Q: What is the target?

A: A GtrA family protein from Synechococcus sp. CBW1107, possibly just one domain of it. The site is a largely hydrophobic helical surface with positively charged loops at its edge.

Q: Here is the target sequence: MPWFGFGEIRRFLLGGSLNTIIGSASIAVLQMISNNLLVSNVGGYIIGSISGYAIHSTYTFKTPRSKSTAKNYALIIGISYFVNLGALYSAYAMTGKALLSQAIAMGAYITVSFLLQARFAFPVNLRKSPKP

And here is the starting design, a 94-residue minibinder: MDKAEIVEEIIRRVGRMLLRGGPGPGGNPEVAEELQELFQEMPEAGLILLELIKEIIKELKDEADDDDEEFFEALSEIMDELYESYEEYVEKNQ

Structure prediction before any mutation:
């Protein structure tokens, strides 16, 4: 039984891009207003986490919200963050090329984040069917 | 510079940068740095981008079921506050 199709992949990439823009714009504005790296980064993380959960639950996977989906989403994002760091560090240790390592880490993050969300945060059995 | 040209500049800077950084819930630091530089050069770009984000969130809210409405309303309120704070910043620093 497939946990995802082309629709989820396409919506994940589009929704993920939107969320990156939301989080990055928030960081930029908060940094300009506060001139404080902690405020801007914490604020961007909070806003991006809220918007990411909203976008992926409603648009990407079309799954009802619950405390369980929110908790699993937060755990998956945390896991995916460490996957990103691990892939970055390992690729740089193996190649010595910073830009290549960043590309590999981004691919690992996107892949792991999507698969874990599709399987565990927003599983296919909870997704809403298009209403008639 | 009209709105369409500003949007094209945003897409040019952001689209290029999306391939270089990992997307995460806190945004992409390289994208954020580029946007901050753009907003310093052209403060209107920040207002337009935030307005576009608010419009997209509104469309997502309109597609959401009643159960999801509260969550999108909270996100909309956060973005409204961010927009107003930025607008005030721009007015003070013109």
């Amino acid at each position: 039984m497939p946990w995802f199709g082309f629709g989820e992949i396409r919506r994940f990439l589009l929704g993920g891009s939107l969320n990156t823009i939301i989080g990055s714009a928030s960081i930029a504005v908060l940094q300009m207003i506060s001139n404080n790296l902690l405020v801007s980064n914490v604020g961007g993380y909070i806003i991006g986490s809220i918007s990411g959960y909203a976008i992926h639950s409603t648009y990407t996977f079309k799954t009802p919200r619950s405390k369980s989906t929110a908790k699993n989403y937060a755990l998956i994002i945390g896991i995916s963050y460490f996957v990103n760091l691990g892939a970055l560090y390992s690729a740089y240790a193996m190649t010595g090329k910073a830009l290549l390592s960043q590309a590999i880490a981004m691919g690992a993050y996107i892949t792991v984040s999507f698969l874990l969300q599709a399987r565990f945060a927003f599983p296919v059995n909870l997704r809403k069917s298009p209403k008639p | 510079m009209d709105k369409a040209e500003i949007v094209e500049e945003i897409i040019r800077r952001v689209g290029r940068m999306l391939l270089r950084g990992g997307p995460g819930p806190g945004g992409n630091p390289e994208v954020a740095e580029e946007l901050q530089e753009l907003f310093q050069e052209m403060p209107e770009a920040g207002l337009i981008l935030l307005e576009l984000i608010k419009e997209i969130i509104k469309e997502l809210k309109d597609e959401a079921d009643d159960d999801d409405e509260e969550f999108f309303e909270a996100l909309s309120e956060i973005m409204d506050e961010l927009y107003e704070s930025y607008e005030e910043y721009v007015e003070k620093n013109q």

How should I read the results?

A: Every structure and every verdict on binding is a prediction from a modelled interface, not a measurement. Each round mutates the working design, the best binder so far, and only improvements are kept.

Q: The first round is L49A, in binder helix 3, where the leucine rests against target I21. What happens?

A: It is predicted to destabilize the complex severely. Alanine makes no lasting target contact, and so short a side chain may leave a gap in the hydrophobic packing.

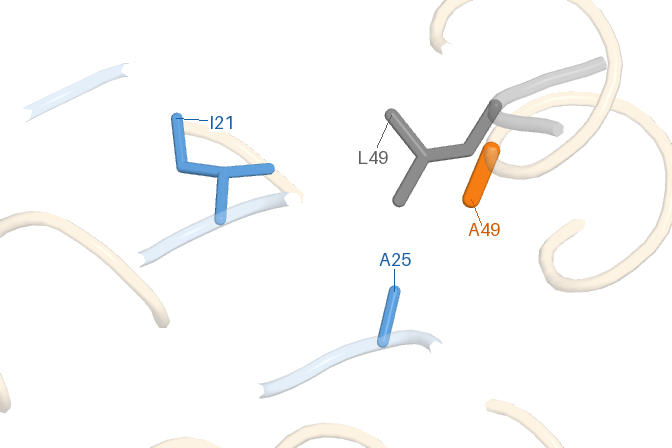
Close-up of L49A near target I21 and A25, with the old side chain gray, the new one orange and target residues blue. Each close-up shows one of several predicted models, with close polar atoms joined by dashes; the discussion ignores those that don't recur across predictions.

Q: Next is V31M+S85A. V31, in helix 2, touches target S24, while S85, in helix 4, grazes target I33.

A: The modelled interaction gets stronger, and this becomes the working design. M31 reaches target T20 and I21 as well as S24, while A85 still only grazes I33. Methionine's flexible reach is a plausible cause, though neither mutation is tested alone.

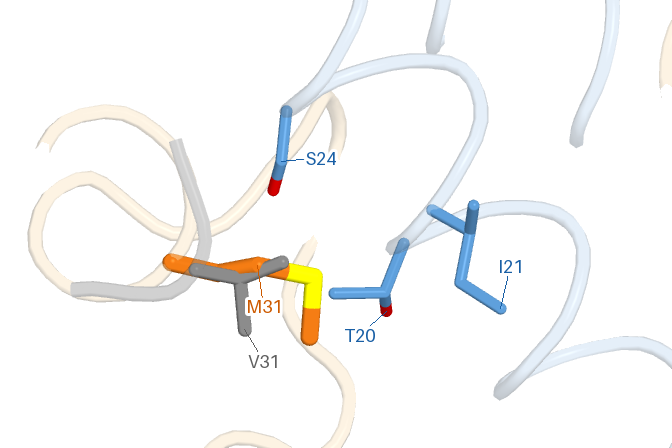
V31M beside target T20, I21 and S24.

Q: What about F39R+Y86M? F39, in helix 2, covers target A28, V29 and M32, and Y86, in helix 4, meets the last two.

A: The pair is predicted to be strongly deleterious. Both new residues retain only target M32. Uncovering V29 and bringing a charge into a nonpolar patch could each contribute.

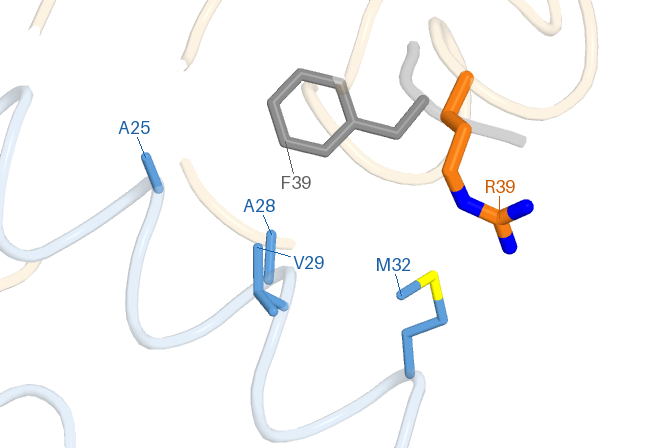
F39R with target A25, A28, V29 and M32.

Q: And E30I? This helix 2 glutamate hydrogen-bonds to target Q102.

A: It is predicted to impair binding. Isoleucine hardly reaches Q102, and its side chain cannot hydrogen-bond, which probably explains the loss.

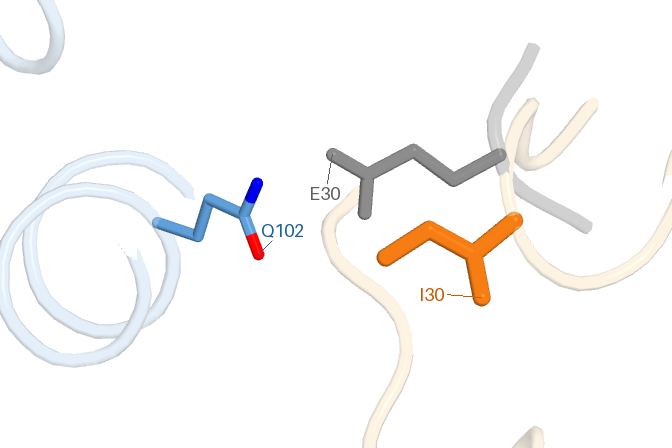
E30I next to target Q102.

Q: L75N+Y89R changes helix 4. L75 lies against target I50 and S51, and Y89 against target M32 and I33.

A: This is expected to be a weaker binder. N75 keeps only S51, and R89 loses I33, though it touches M32 and hydrogen-bonds to its backbone. Polar groups seem poor compensation for the lost isoleucine contacts.

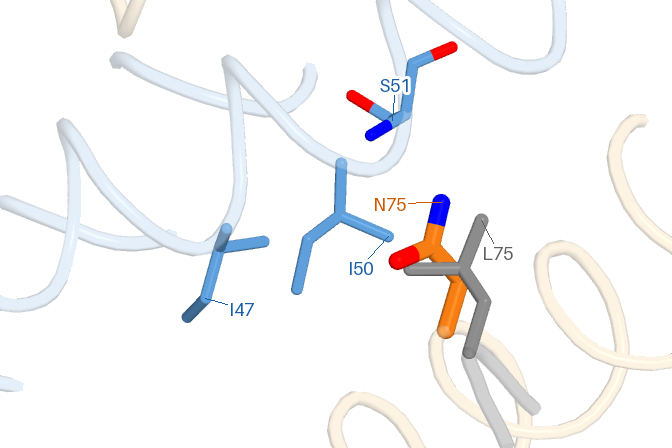
L75N with target I47, I50 and S51.

Q: How does F71D+Y86M fare? F71, in helix 4, contacts target I50, Y53, A54 and R65, and Y86 meets target V29 and M32.

A: It is predicted to be neutral. D71 keeps only R65, forming a salt bridge as binder D68 loses its own, and M86 keeps only M32. The effects may offset each other, but the result hints that arginine was the larger problem in F39R+Y86M.

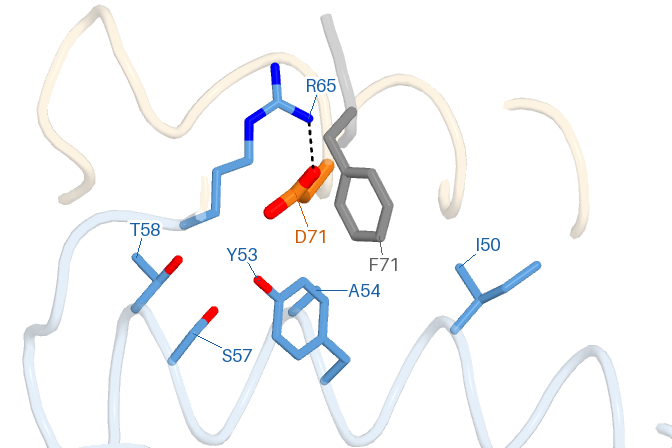
F71D among target I50, Y53, A54, T58 and R65.

Q: Now F71A, replacing that same ring against target I50, Y53, A54 and R65.

A: It is predicted to stabilize the complex and joins the working design. Alanine retains A54 and R65. Nearby, binder D67 gains a backbone hydrogen bond to R65, and binder D68 gains contact with target T58 and a salt bridge to target K128. Removing bulk may let this end of the helix settle better.

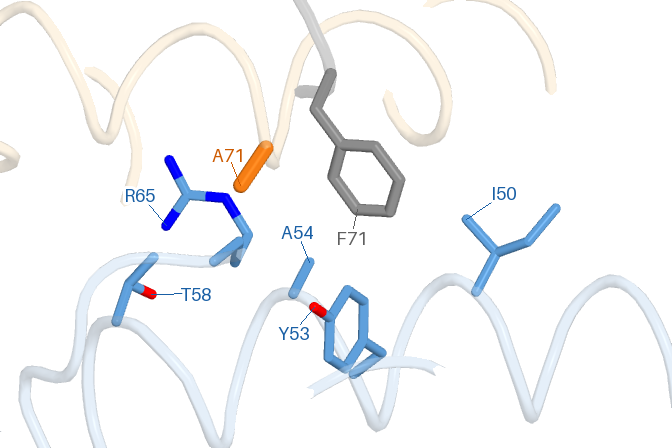
F71A with target I50, Y53, A54, T58 and R65.

Q: L35S+F39I alters helix 2. L35 sits against target S24 and A25, and F39 against target A28, V29 and M32.

A: The modelled interaction gets much weaker. S35 touches only A28, and I39 loses V29. Other binder residues pick up contacts, but apparently cannot make up for shrinking these neighbouring hydrophobic side chains.

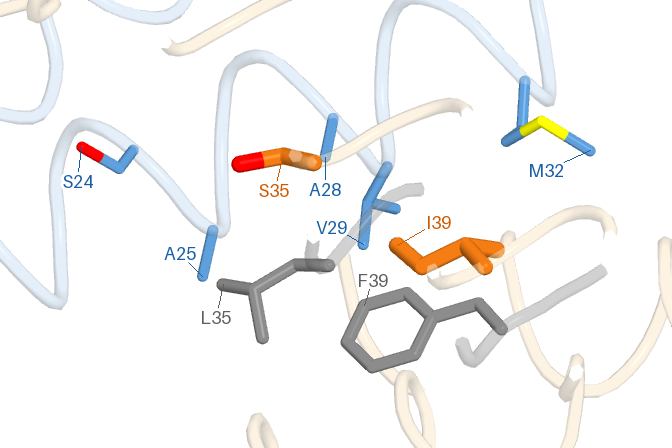
L35S+F39I facing target S24, A25, A28, V29 and M32.

Q: What of Q36G+F72M? Q36, in helix 2, spans target A28, Q31 and M32. F72, in helix 4, covers target A54, I55 and T58.

A: The combination is predicted to be deleterious. G36 has only faint contacts, M72 loses I55, and binder D67 and D68 lose their bonds to target R65. Reduced packing at either position could be responsible, and glycine may also loosen the helix.

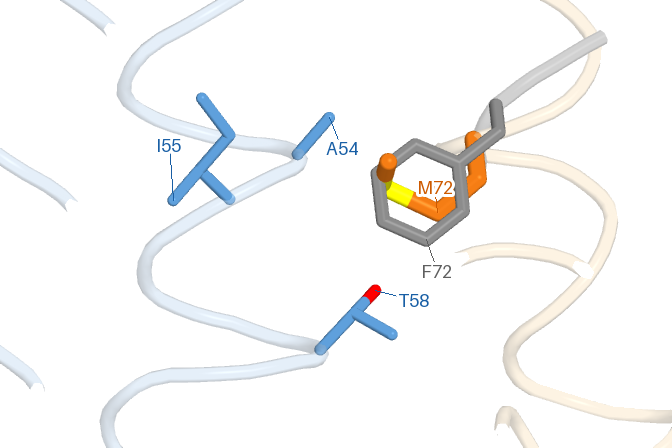
F72M beside target A54, I55 and T58.

Q: P23I changes the loop after helix 1, where the proline brushes target T20, Y109 and I110.

A: Predicted binding is essentially unchanged. Isoleucine settles against target G16 and I110, but binder L18 loses target I21 and binder M31 loses T20, perhaps cancelling the gain.

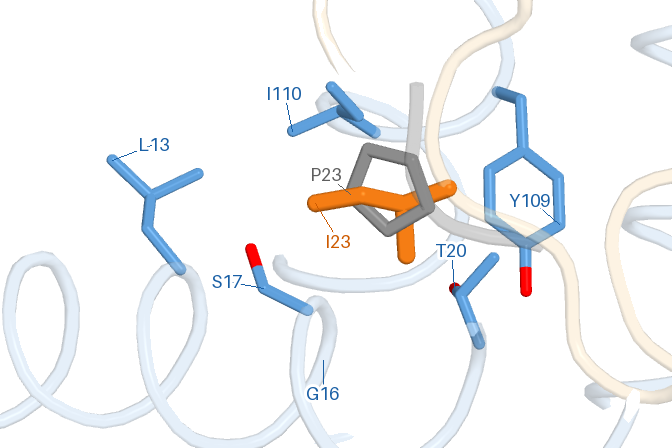
P23I near target G16, T20, Y109 and I110.

Q: And D68W? The aspartate, early in helix 4, touches target T58 and forms salt bridges with target R65 and K128.

A: It is expected to be a far weaker binder. Tryptophan spreads across target Y53, A54, S57, T58, P64 and R65 and hydrogen-bonds to the target T63 backbone. However, both salt bridges go, as do binder A71's contacts. Compact size and negative charge seem to matter more here than coverage.

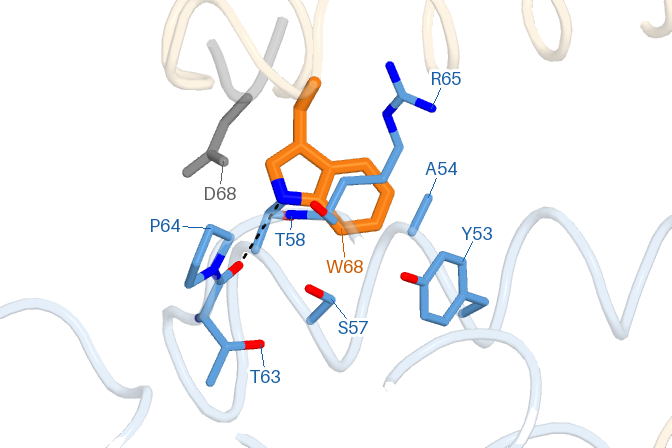
D68W among target Y53, A54, S57, T58, T63, P64 and R65.

Q: G26A is in the loop after helix 1, where glycine skims target G23, I27, G44, Y45 and G48.

A: It is predicted to be neutral. The added methyl meets Y45 and G48, while binder L18 loses target I21. There appears to be room, but little reward for filling it.

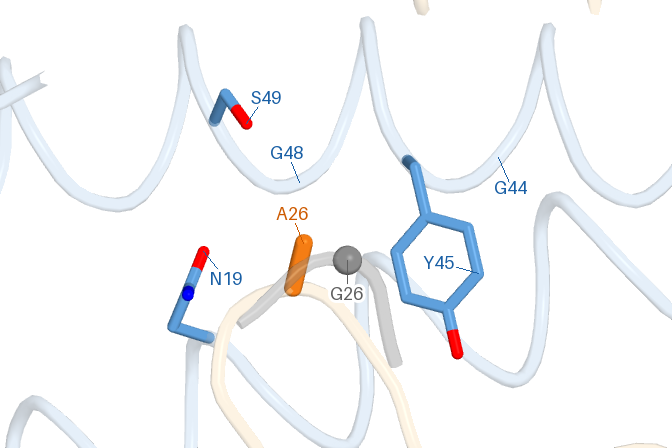
G26A near target G44, Y45 and G48.

Q: Next, D68Q+A85V. D68 touches target T58 and pairs with target R65 and K128, while A85 grazes target I33.

A: These are predicted to impair binding. V85 makes firmer contact with I33, and Q68 keeps T58 and hydrogen-bonds to the backbone of target S57 and T63. The lost salt bridges are the likelier cause, although valine's effect is not isolated.

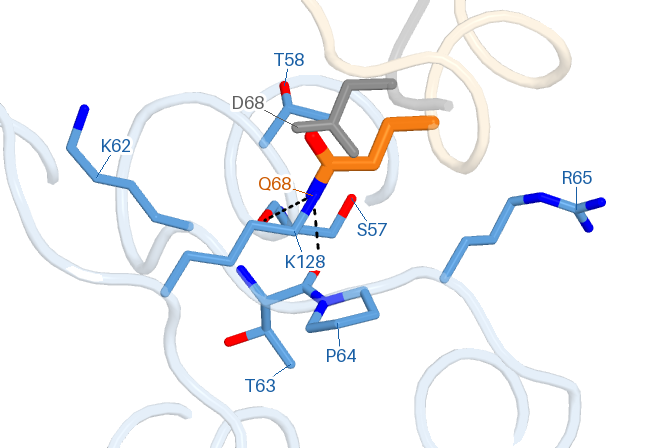
D68Q with target S57, T58, T63, R65 and K128.

Q: What does L35W+D68E do? L35 rests against target S24 and A25, and D68 has those same salt bridges and its contact with target T58.

A: It is predicted to destabilize the complex. W35 keeps both contacts and hydrogen-bonds to S24, but binder N28 loses its bond there, and binder L18 loses target T20 and I21. E68 keeps T58 and target K128 but misses target R65. Either tryptophan's bulk or glutamate's length could be at fault.

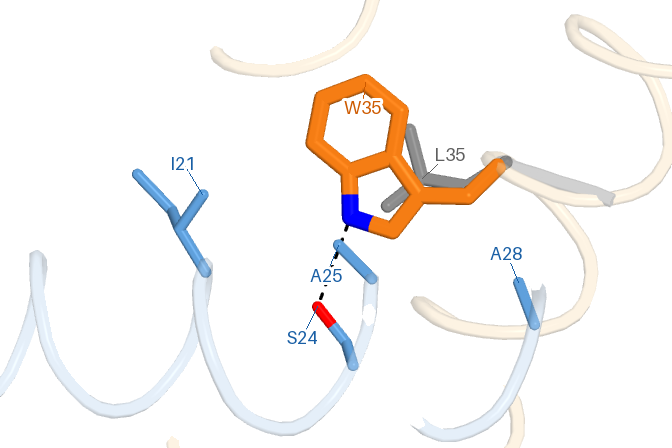
L35W facing target I21, S24, A25 and A28.

Q: M31F+Q36E is in helix 2. M31 touches target T20, I21 and S24, and Q36 touches target A28, Q31 and M32.

A: The modelled interaction stays about the same. F31 keeps I21 and S24, and E36 keeps all of glutamine's partners. A large hydrophobe at 31 and a similar shape at 36 seem sufficient.

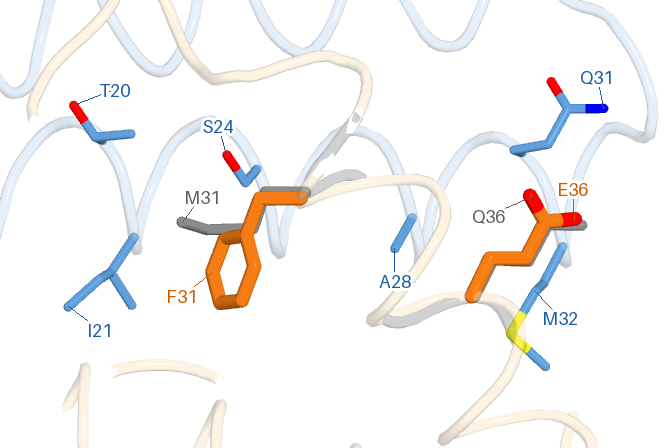
M31F+Q36E with target T20, I21, S24, A28, Q31 and M32.

Q: And D66E, at the start of helix 4, where aspartate has no lasting target contact?

A: It is predicted to be neutral. Glutamate also stays clear of the target and preserves the charge, which probably explains the indifference.

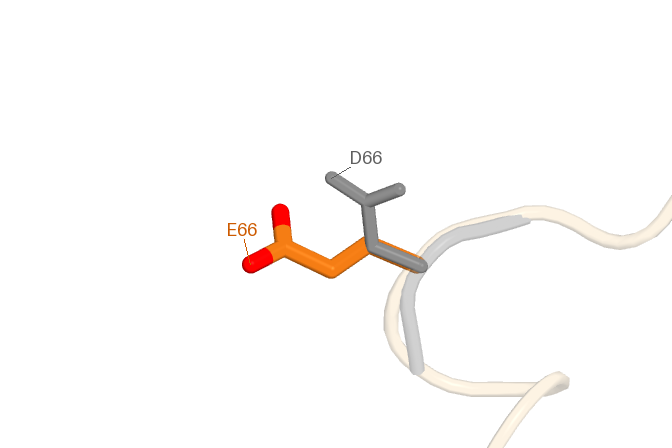
D66E, with no target residue close enough to draw.

Q: How about L49T+F72W? L49 now only skims target I21 and A25, while F72 covers target A54, I55 and T58.

A: This is expected to be an equally strong binder. T49 skims A25, and W72 keeps the ring's contacts and adds a hydrogen bond to T58. Tryptophan may offset a cost from threonine, or position 49 may matter less than in the starting design.

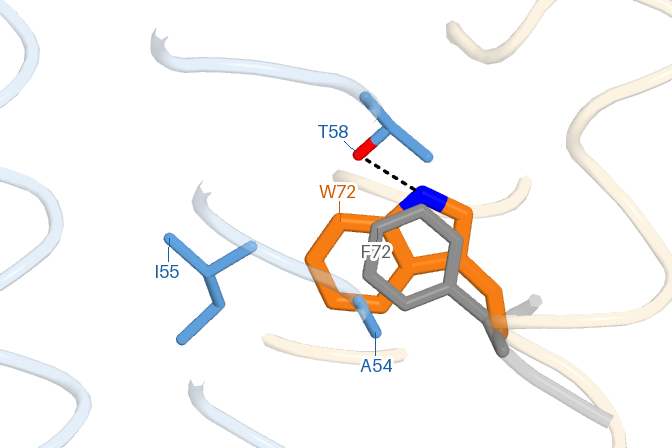
F72W beside target A54, I55 and T58.

Q: P23V replaces the loop proline that brushes target T20, Y109 and I110.

A: No real change in binding is predicted. Valine meets these residues more firmly, but binder M31 loses T20. As with isoleucine, one contact seems to be traded for another.

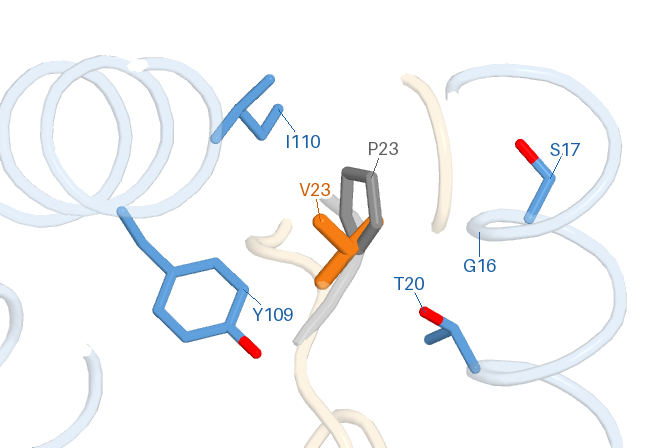
P23V near target T20, Y109 and I110.

Q: G22K+G26M changes the same loop. G22 grazes target M106, and G26 skims target G23, I27, G44, Y45 and G48.

A: The modelled interaction holds steady. K22 just reaches target N84, and M26 lies against target Y45 and Y81, while binder M31 loses target T20. Again, the loop appears to accept larger side chains without profiting.

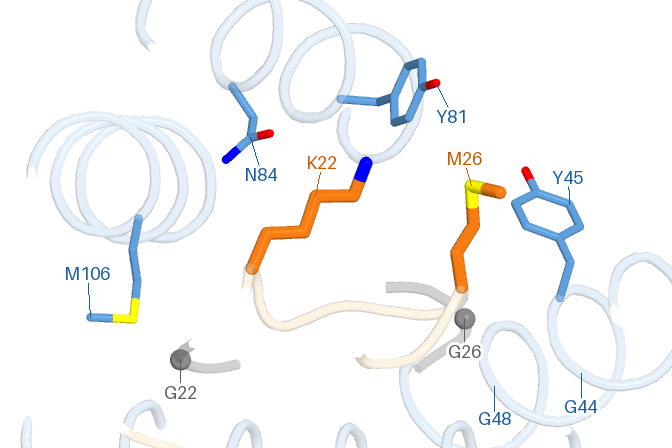
G22K+G26M near target Y45, Y81, N84 and M106.

Q: Which design is best overall?

A: The one carrying V31M+S85A+F71A, expected to be a far stronger binder than the start, with a confidently modelled interface. Its sequence is: MDKAEIVEEIIRRVGRMLLRGGPGPGGNPEMAEELQELFQEMPEAGLILLELIKEIIKELKDEADDDDEEAFEALSEIMDELYEAYEEYVEKNQ

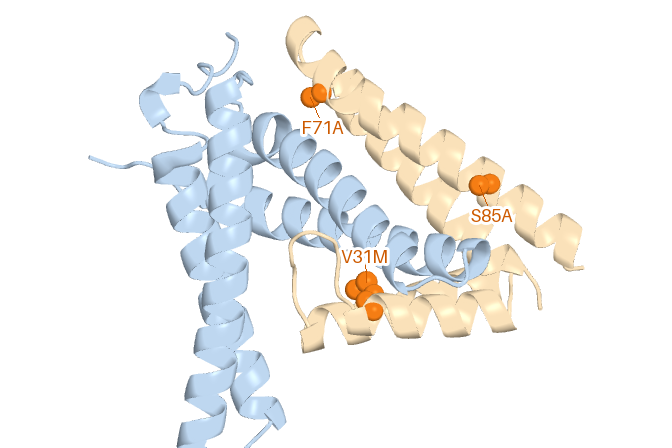
The final complex, with the target pale blue, the binder pale orange and side chains that differ from the start as orange spheres.

Q: So what does this target want from a binder?

A: The predictions favor hydrophobic coverage of its helices: methionine or phenylalanine at binder position 31 against target I21 and S24, leucine at 35 against target A25, phenylalanine at 39 over target V29, and an aromatic at 72 over target I55. They also support keeping binder Q36 or a glutamate there, along with L75 and Y89, although much of this evidence comes from paired mutations.

At the polar edges, they favor binder E30 for target Q102 and binder D68 for target R65 and K128, with a small alanine nearby at 71. The binder loop positions tried, 22, 23 and 26, tolerate change but offer little.

They argue against alanine at 49, polar replacements for the hydrophobic residues at 35 and 39, and added bulk or lost charge at 68, even when the new side chain touches more of the target.